The target was a gas vesicle protein from Enterobacterales. Its binding site was a largely hydrophobic surface formed by a helix, the loop after it and neighboring strands, with charged residues at the rim.

Target sequence: MSDELEINEVLAFKVKDEDLTFLNTMVNRFDFSLGITLIVKGSVISGQLIAGKKYYELTAEKLKAVGSAGEALSQYFEQKGTTGYTSTDPDFAYPNNFLHLKNVFIRQDNGQMGALNNALLRVKIEEIDGHILGSASN

Starting minibinder, 63 residues: SPTQIIDFSTPEALEKTMEEFYKKNYNELSASGDKKGSAKDIKQLKELVAFLYGLLAEFSASQ

Predicted complex (target, then binder):
């Protein structure tokens, strides 16, 4: 009984939300954004859901600002965005295991780690415990 | 071109941004020379808008 119940609880956390996978596919296809709030391992994460291509473009932009080492690293992220998320084929299957967020805030109690300013984040869809459409306002 | 925002702050903002999103994407797809590819993309666009209108209905009912 208890071992079977523990296994089922772990397996339940591995299920991907079908509405999130649909929404993520559409965000990648039509390049729009929307506010979303996620519950992940007890943390509340709020931000704007974006296309994977946009995530890699913004990451590369941030890295270019860091200097010559950042510029070299930025080329990797630009290429990954292009090869992974660019297609004119309407049947193209976008990667669909991660949500990509910008302007991320993570609520914390102690105030030592406040909201992340202009943070970019990748979140595994199968690790999301819950979601609310709409970002937390500050 | 800038990424369009679907705004969930109010039911009115959601409806407005959904209509702007639909109009822009429908016009771009309709102007395409590839009618078969555009027809499939238009079908997907309509499915997305139907999904978002479902959320709008839930949002409005919870107000």

The binder met this site with an N-terminal loop and two helices. All structures and shifts in binding described here came from prediction, not experiment. Each variant was built on, and compared with, the best design so far, called the template.

## Variant 1

In L29F + D41L, the old leucine had grazed target F30, and the aspartate had formed a salt bridge with target R29. The pair was computed to be strongly favorable and became the template. F29 packed against target F30 and L41 against target R29 and P90, while binder K40 and Q44 also reached that proline. Nonpolar packing may have outweighed the lost salt bridge.

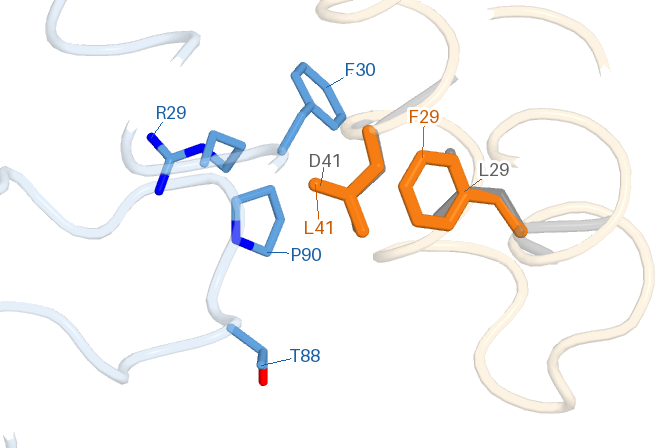
D41L and L29F, with old side chains gray, new ones orange, and target R29, F30, T88 and P90 blue. Only one of the repeated predictions is pictured each time, with dashes for its possible hydrogen bonds; the text goes by what most predictions agree on, which may be fewer bonds.

## Variant 2

I6W + L45M changed a loop isoleucine resting on target F32 and a second-helix leucine resting on target F30. The computed effect was strongly unfavorable. Both contacts survived, as did the backbone hydrogen bond from position 6 to target S33, so the contacts did not explain the loss.

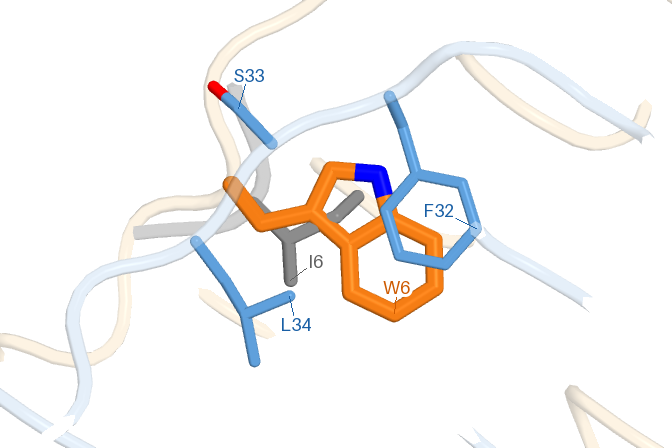
I6W beside target F32, S33 and L34.

## Variant 3

F29L + E47A removed the ring lying against target F30 and shortened a glutamate that skimmed target F22. Computed to be favorable, both replacements were carried forward. Neither new residue made much contact, but binder Q44 gained target M26 and binder L48 gained target F22. The dispensable ring suggested that D41L had driven the earlier gain.

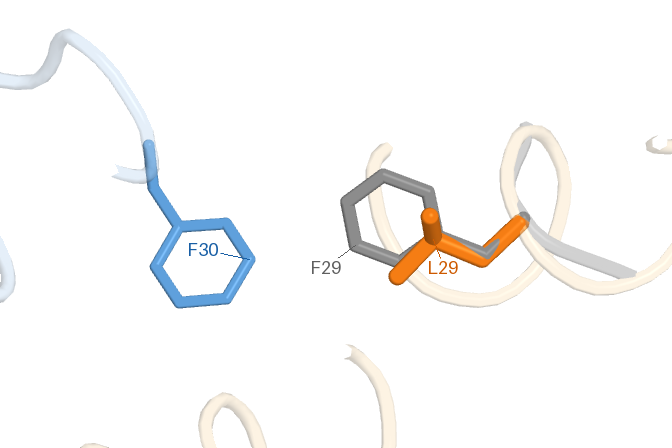
F29L next to target F30.

## Variant 4

Before N25D + L48A, the asparagine brushed target F30 and the leucine sat among target F22, M26 and F32. This variant was computed to be strongly unfavorable. No reliable bound arrangement emerged, perhaps because alanine hollowed out the hydrophobic center, though the new charge could also have contributed.

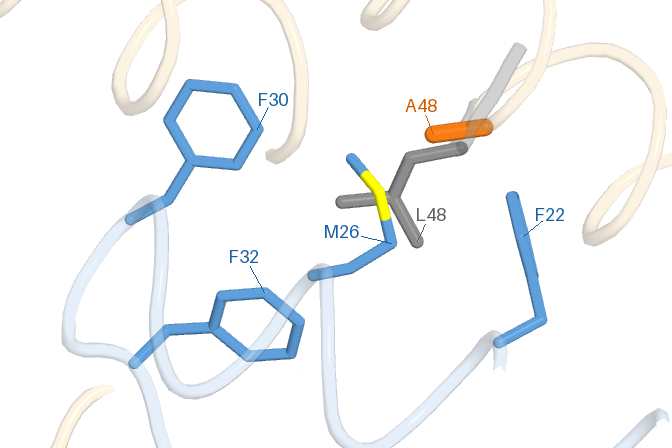
L48A amid target F22, M26, F30 and F32.

## Variant 5

Late in the second helix, L55A + E58R replaced a leucine touching target L133 and a glutamate with no lasting contact. Predicted binding was essentially unchanged, and the template stayed. A55 nearly lost target L133, while binder F8 gained target G134 and binder A47 gained target F22, possibly compensating.

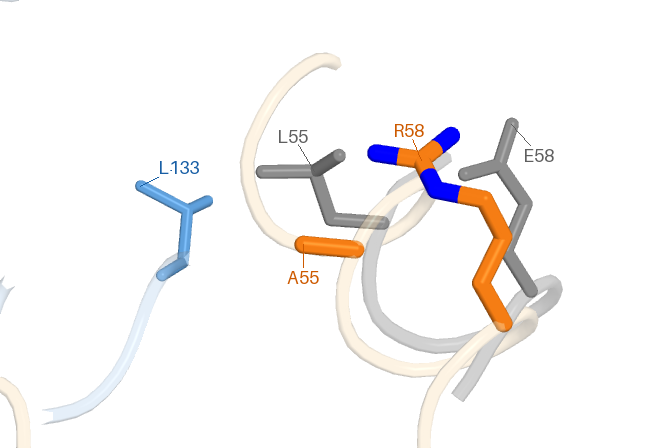
L55A and E58R with target L133.

## Variant 6

A47M + F51I altered an alanine at the fringe of target F22 and a phenylalanine lying against target D19 and F22. The prediction was strongly unfavorable. M47 added little, I51 kept only target F22, and binder Q44 and L55 lost target M26 and L133, respectively. Isoleucine probably could not cover the same surface as the ring.

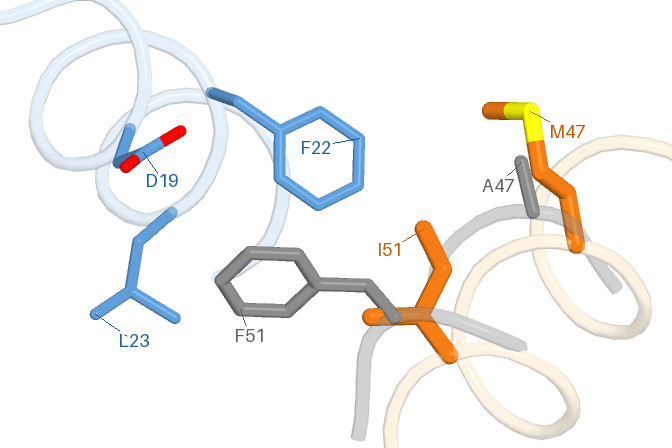
F51I and A47M near target D19, F22 and L23.

## Variant 7

F8I + L48K replaced the loop's contact with target L34 and L133 and the leucine against target F22, M26 and F32. Together they were computed to be strongly unfavorable. I8 retained only target L133, and K48 only target M26. A charge in this oily patch was probably costly, although the lost ring may have mattered too.

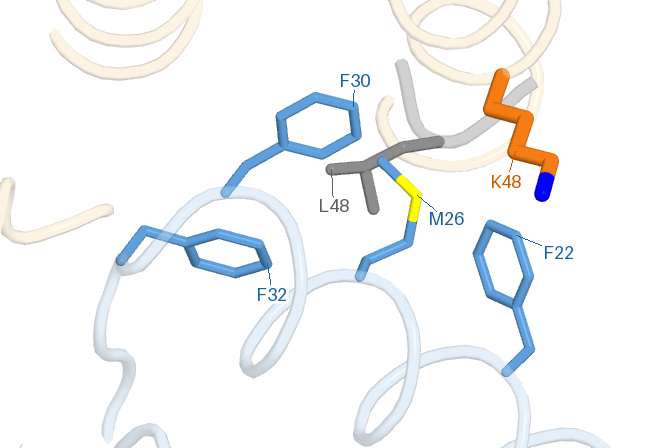
L48K among target F22, M26, F30 and F32.

## Variant 8

In I5N + L55F, the isoleucine had scarcely reached target S33, and the leucine had leaned on target L133. The computed result was neutral, so neither replacement was kept. N5 hydrogen-bonded to target S33 and F55 maintained the packing, but binder T3 lost its bond to target D31, perhaps an even trade.

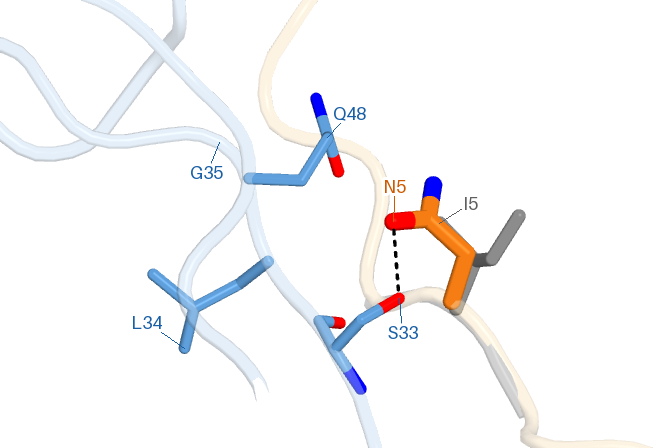
I5N alongside target S33, L34, G35 and Q48.

## Variant 9

M18I + L55A changed a first-helix methionine without a steady target partner and the leucine on target L133. The combination was computed to be favorable and became the template. I18 stayed off the target and A55 hardly touched it, but binder F8, A47 and L48 gained target G134, F22 and F30, respectively. Since L55A had been neutral alongside E58R, M18I may have helped, possibly through packing within the binder.

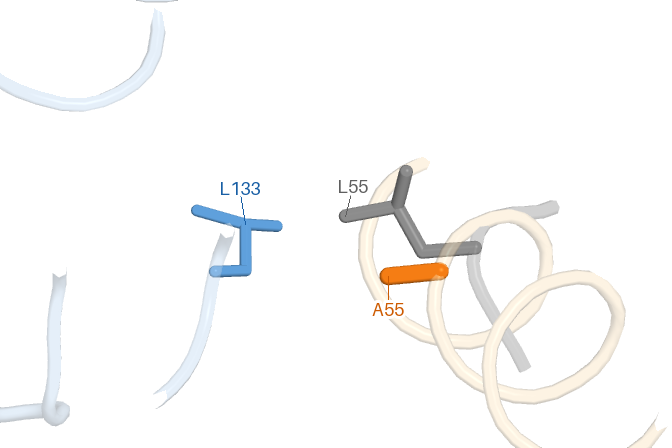
L55A next to target L133.

## Variant 10

P2K + K36E involved loop and second-helix residues that made no regular target contact. Predicted binding hardly moved, leaving the template in place. The new side chains also stayed clear, which probably explained the tolerance.

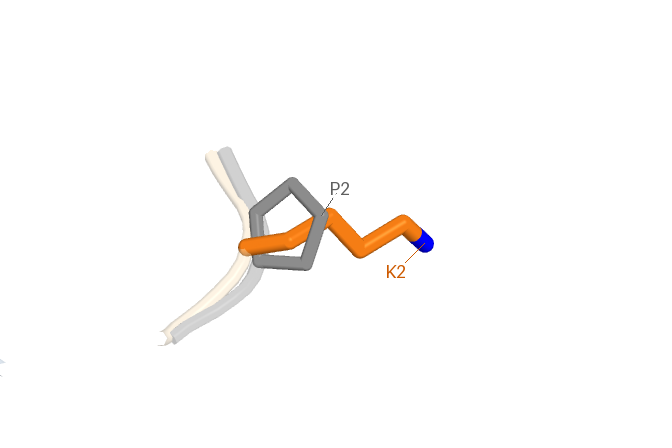
P2K, with no target residue near enough to draw.

## Variant 11

S9N + L29I exchanged a loop serine off the interface and a leucine just reaching target F30. The pair was computed to be neutral and was not retained. N9 found no partner and I29 remained marginal, as might be expected of peripheral positions.

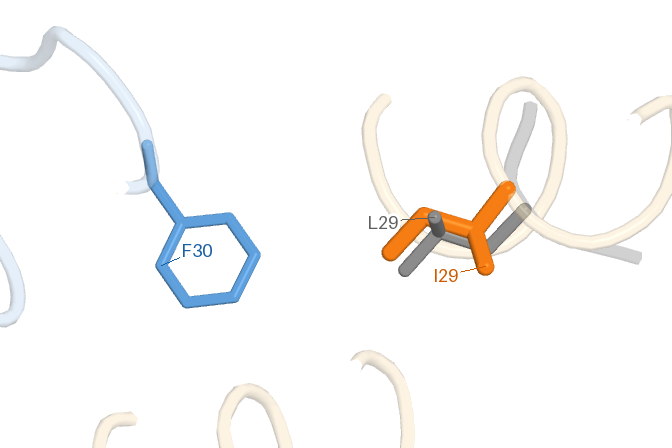
L29I beside target F30.

## Variant 12

F8R + F21V removed two rings, one on target L34, L133 and G134, the other on target F30 and F32. The computed outcome was strongly unfavorable. The binder shifted: R8 made a backbone hydrogen bond with target S135, V21 kept only target F32, and binder I6 lost target F32 and S33. One or both rings probably held the loop in register.

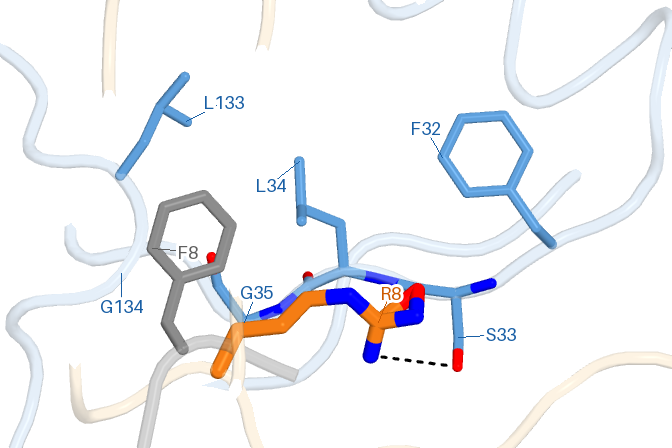
F8R with target F32 to G35, L133 and G134.

## Variant 13

Q4F + S9N replaced a glutamine whose backbone bonded to target S33, along with the noncontacting serine. No clear change was predicted, and the template stood. F4 kept the bond, which requires no particular side chain, although binder T3 lost its hydrogen bond to target D31.

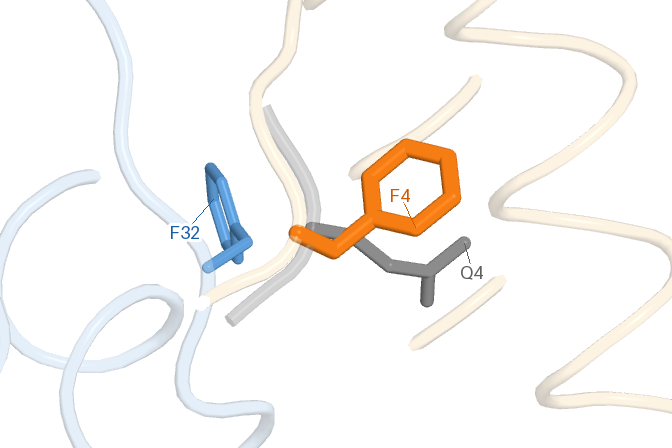
Q4F near target F32.

## Variant 14

In F21I + L48P, both original residues had touched target F30 and F32, with the leucine also reaching target F22 and M26. This was computed to be strongly unfavorable. I21 lost target F30, and P48 lost target F22 and F32. Proline probably distorted the second helix, compounding the thinner packing.

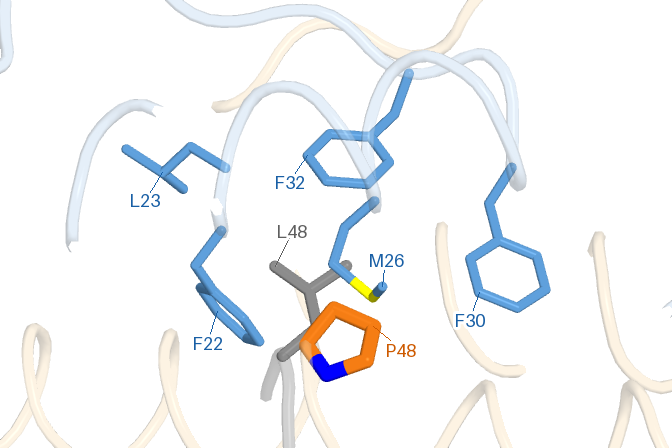
L48P facing target F22, L23, M26, F30 and F32.

## Variant 15

N25M + L45Y enlarged two neighbors of target F30, an asparagine in glancing contact and a leucine packed against it. The prediction was strongly unfavorable. Both new residues and binder L41 packed on that ring, while binder L48 lost it. Crowding may have displaced a more valuable contact.

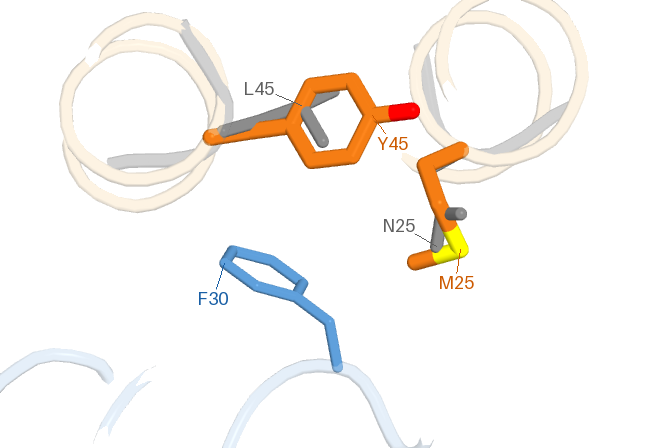
L45Y and N25M around target F30.

## Variant 16

E19D + L48V shortened a first-helix glutamate outside the interface and the leucine touching target F22, M26, F30 and F32. Computed to be neutral, the pair was not adopted. V48 kept all four partners and binder F51 gained target L23, so valine apparently filled the space adequately.

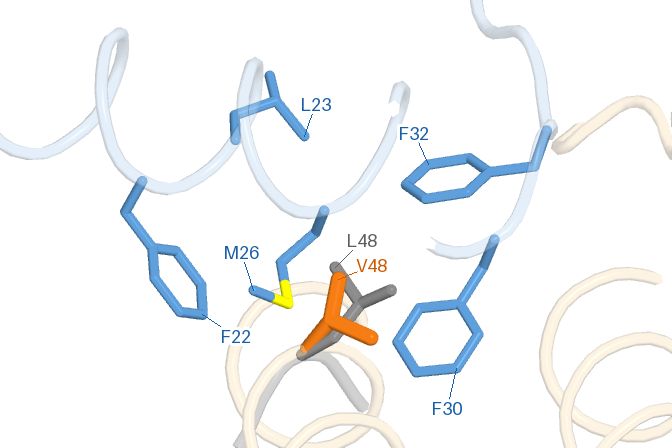
L48V amid target F22, L23, M26, F30 and F32.

## Variant 17

L41K + S60K replaced the leucine on target R29 and P90 and a serine with no stable contact. Predicted binding stayed about level, as did the choice of template. K41 kept both partners, though binder Q44 lost a hydrogen bond to target R29. Lysine's hydrocarbon stem probably stood in for leucine.

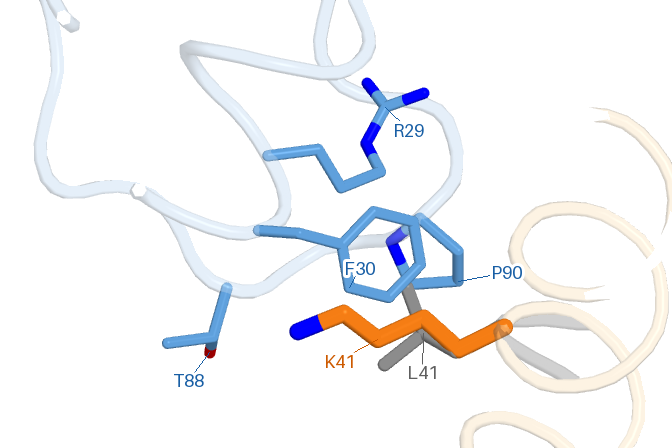
L41K near target R29, F30, T88 and P90.

## Variant 18

P2K + L48V revisited the noncontacting proline and the leucine against target F22, M26, F30 and F32. The computed effect was negligible, and neither replacement was kept. K2 remained free and V48 preserved all four contacts, again suggesting room for a slightly smaller hydrophobic residue.

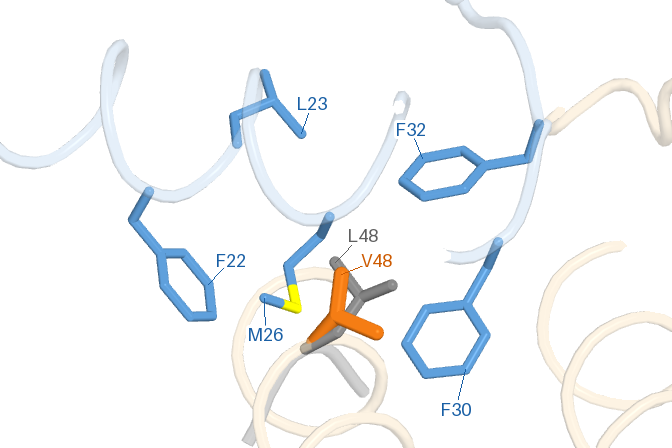
L48V facing target F22, L23, M26, F30 and F32.

## Variant 19

I6M + F51A changed the loop residue on target F32 and S33 and the ring spanning target D19, F22 and L133. The variant was computed to be unfavorable. M6 added target L34 as binder F8 lost it, and A51 kept only target F22. The missing ring was a plausible cause, though it was not isolated.

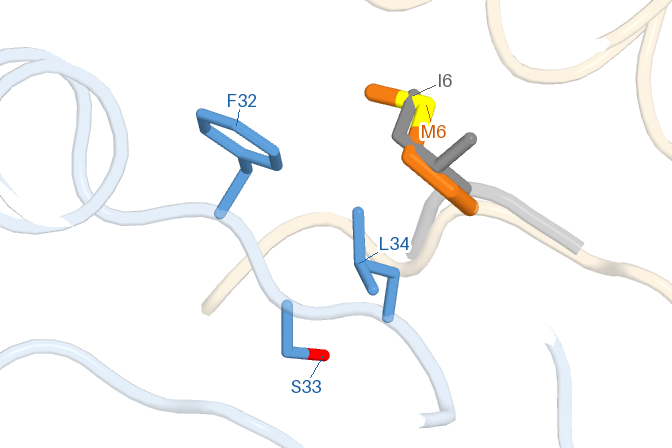
I6M beside target F32, S33 and L34.

## The resulting design

The best design overall was variant 9, carrying M18I + D41L + E47A + L55A. It was computed to be far more favorable than the start, with a confidently modelled interface.

Final sequence: SPTQIIDFSTPEALEKTIEEFYKKNYNELSASGDKKGSAKLIKQLKALVAFLYGALAEFSASQ

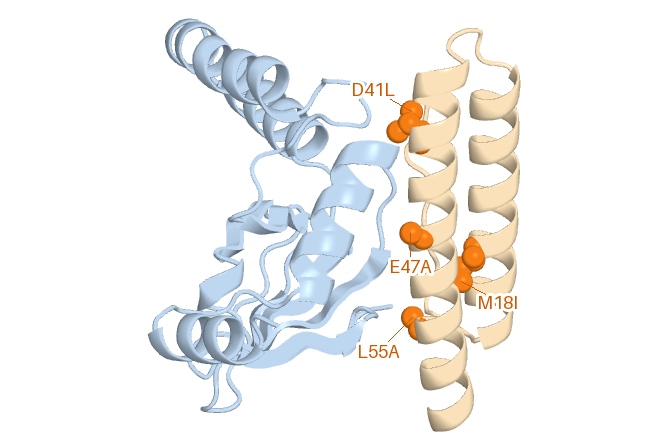
The final complex, with the target pale blue, the binder pale orange and side chains differing from the start as orange spheres.

The predictions favored a binder that covered target F22, M26, F30 and F32 with well-fitted hydrophobic side chains: leucine or valine at binder position 48, phenylalanine at 21 and leucine at 45. Binder F8 and F51 extended this cover to target L133, while I6 lay on target F32 and the backbone at positions 4 and 6 paired with target S33. At the rim, leucine or lysine at binder position 41 appeared preferable to aspartate against target R29 and P90. Binder T3, K40 and Q44 supplied polar contacts, and alanine sufficed at 47 and 55.

The predictions disfavored variants that removed the rings at binder positions 8, 21 or 51, put alanine, lysine or proline at 48, or placed bulky aromatics at 6 or 45. Because every replacement came with a partner, these preferences remained inferences, firmest where several variants agreed.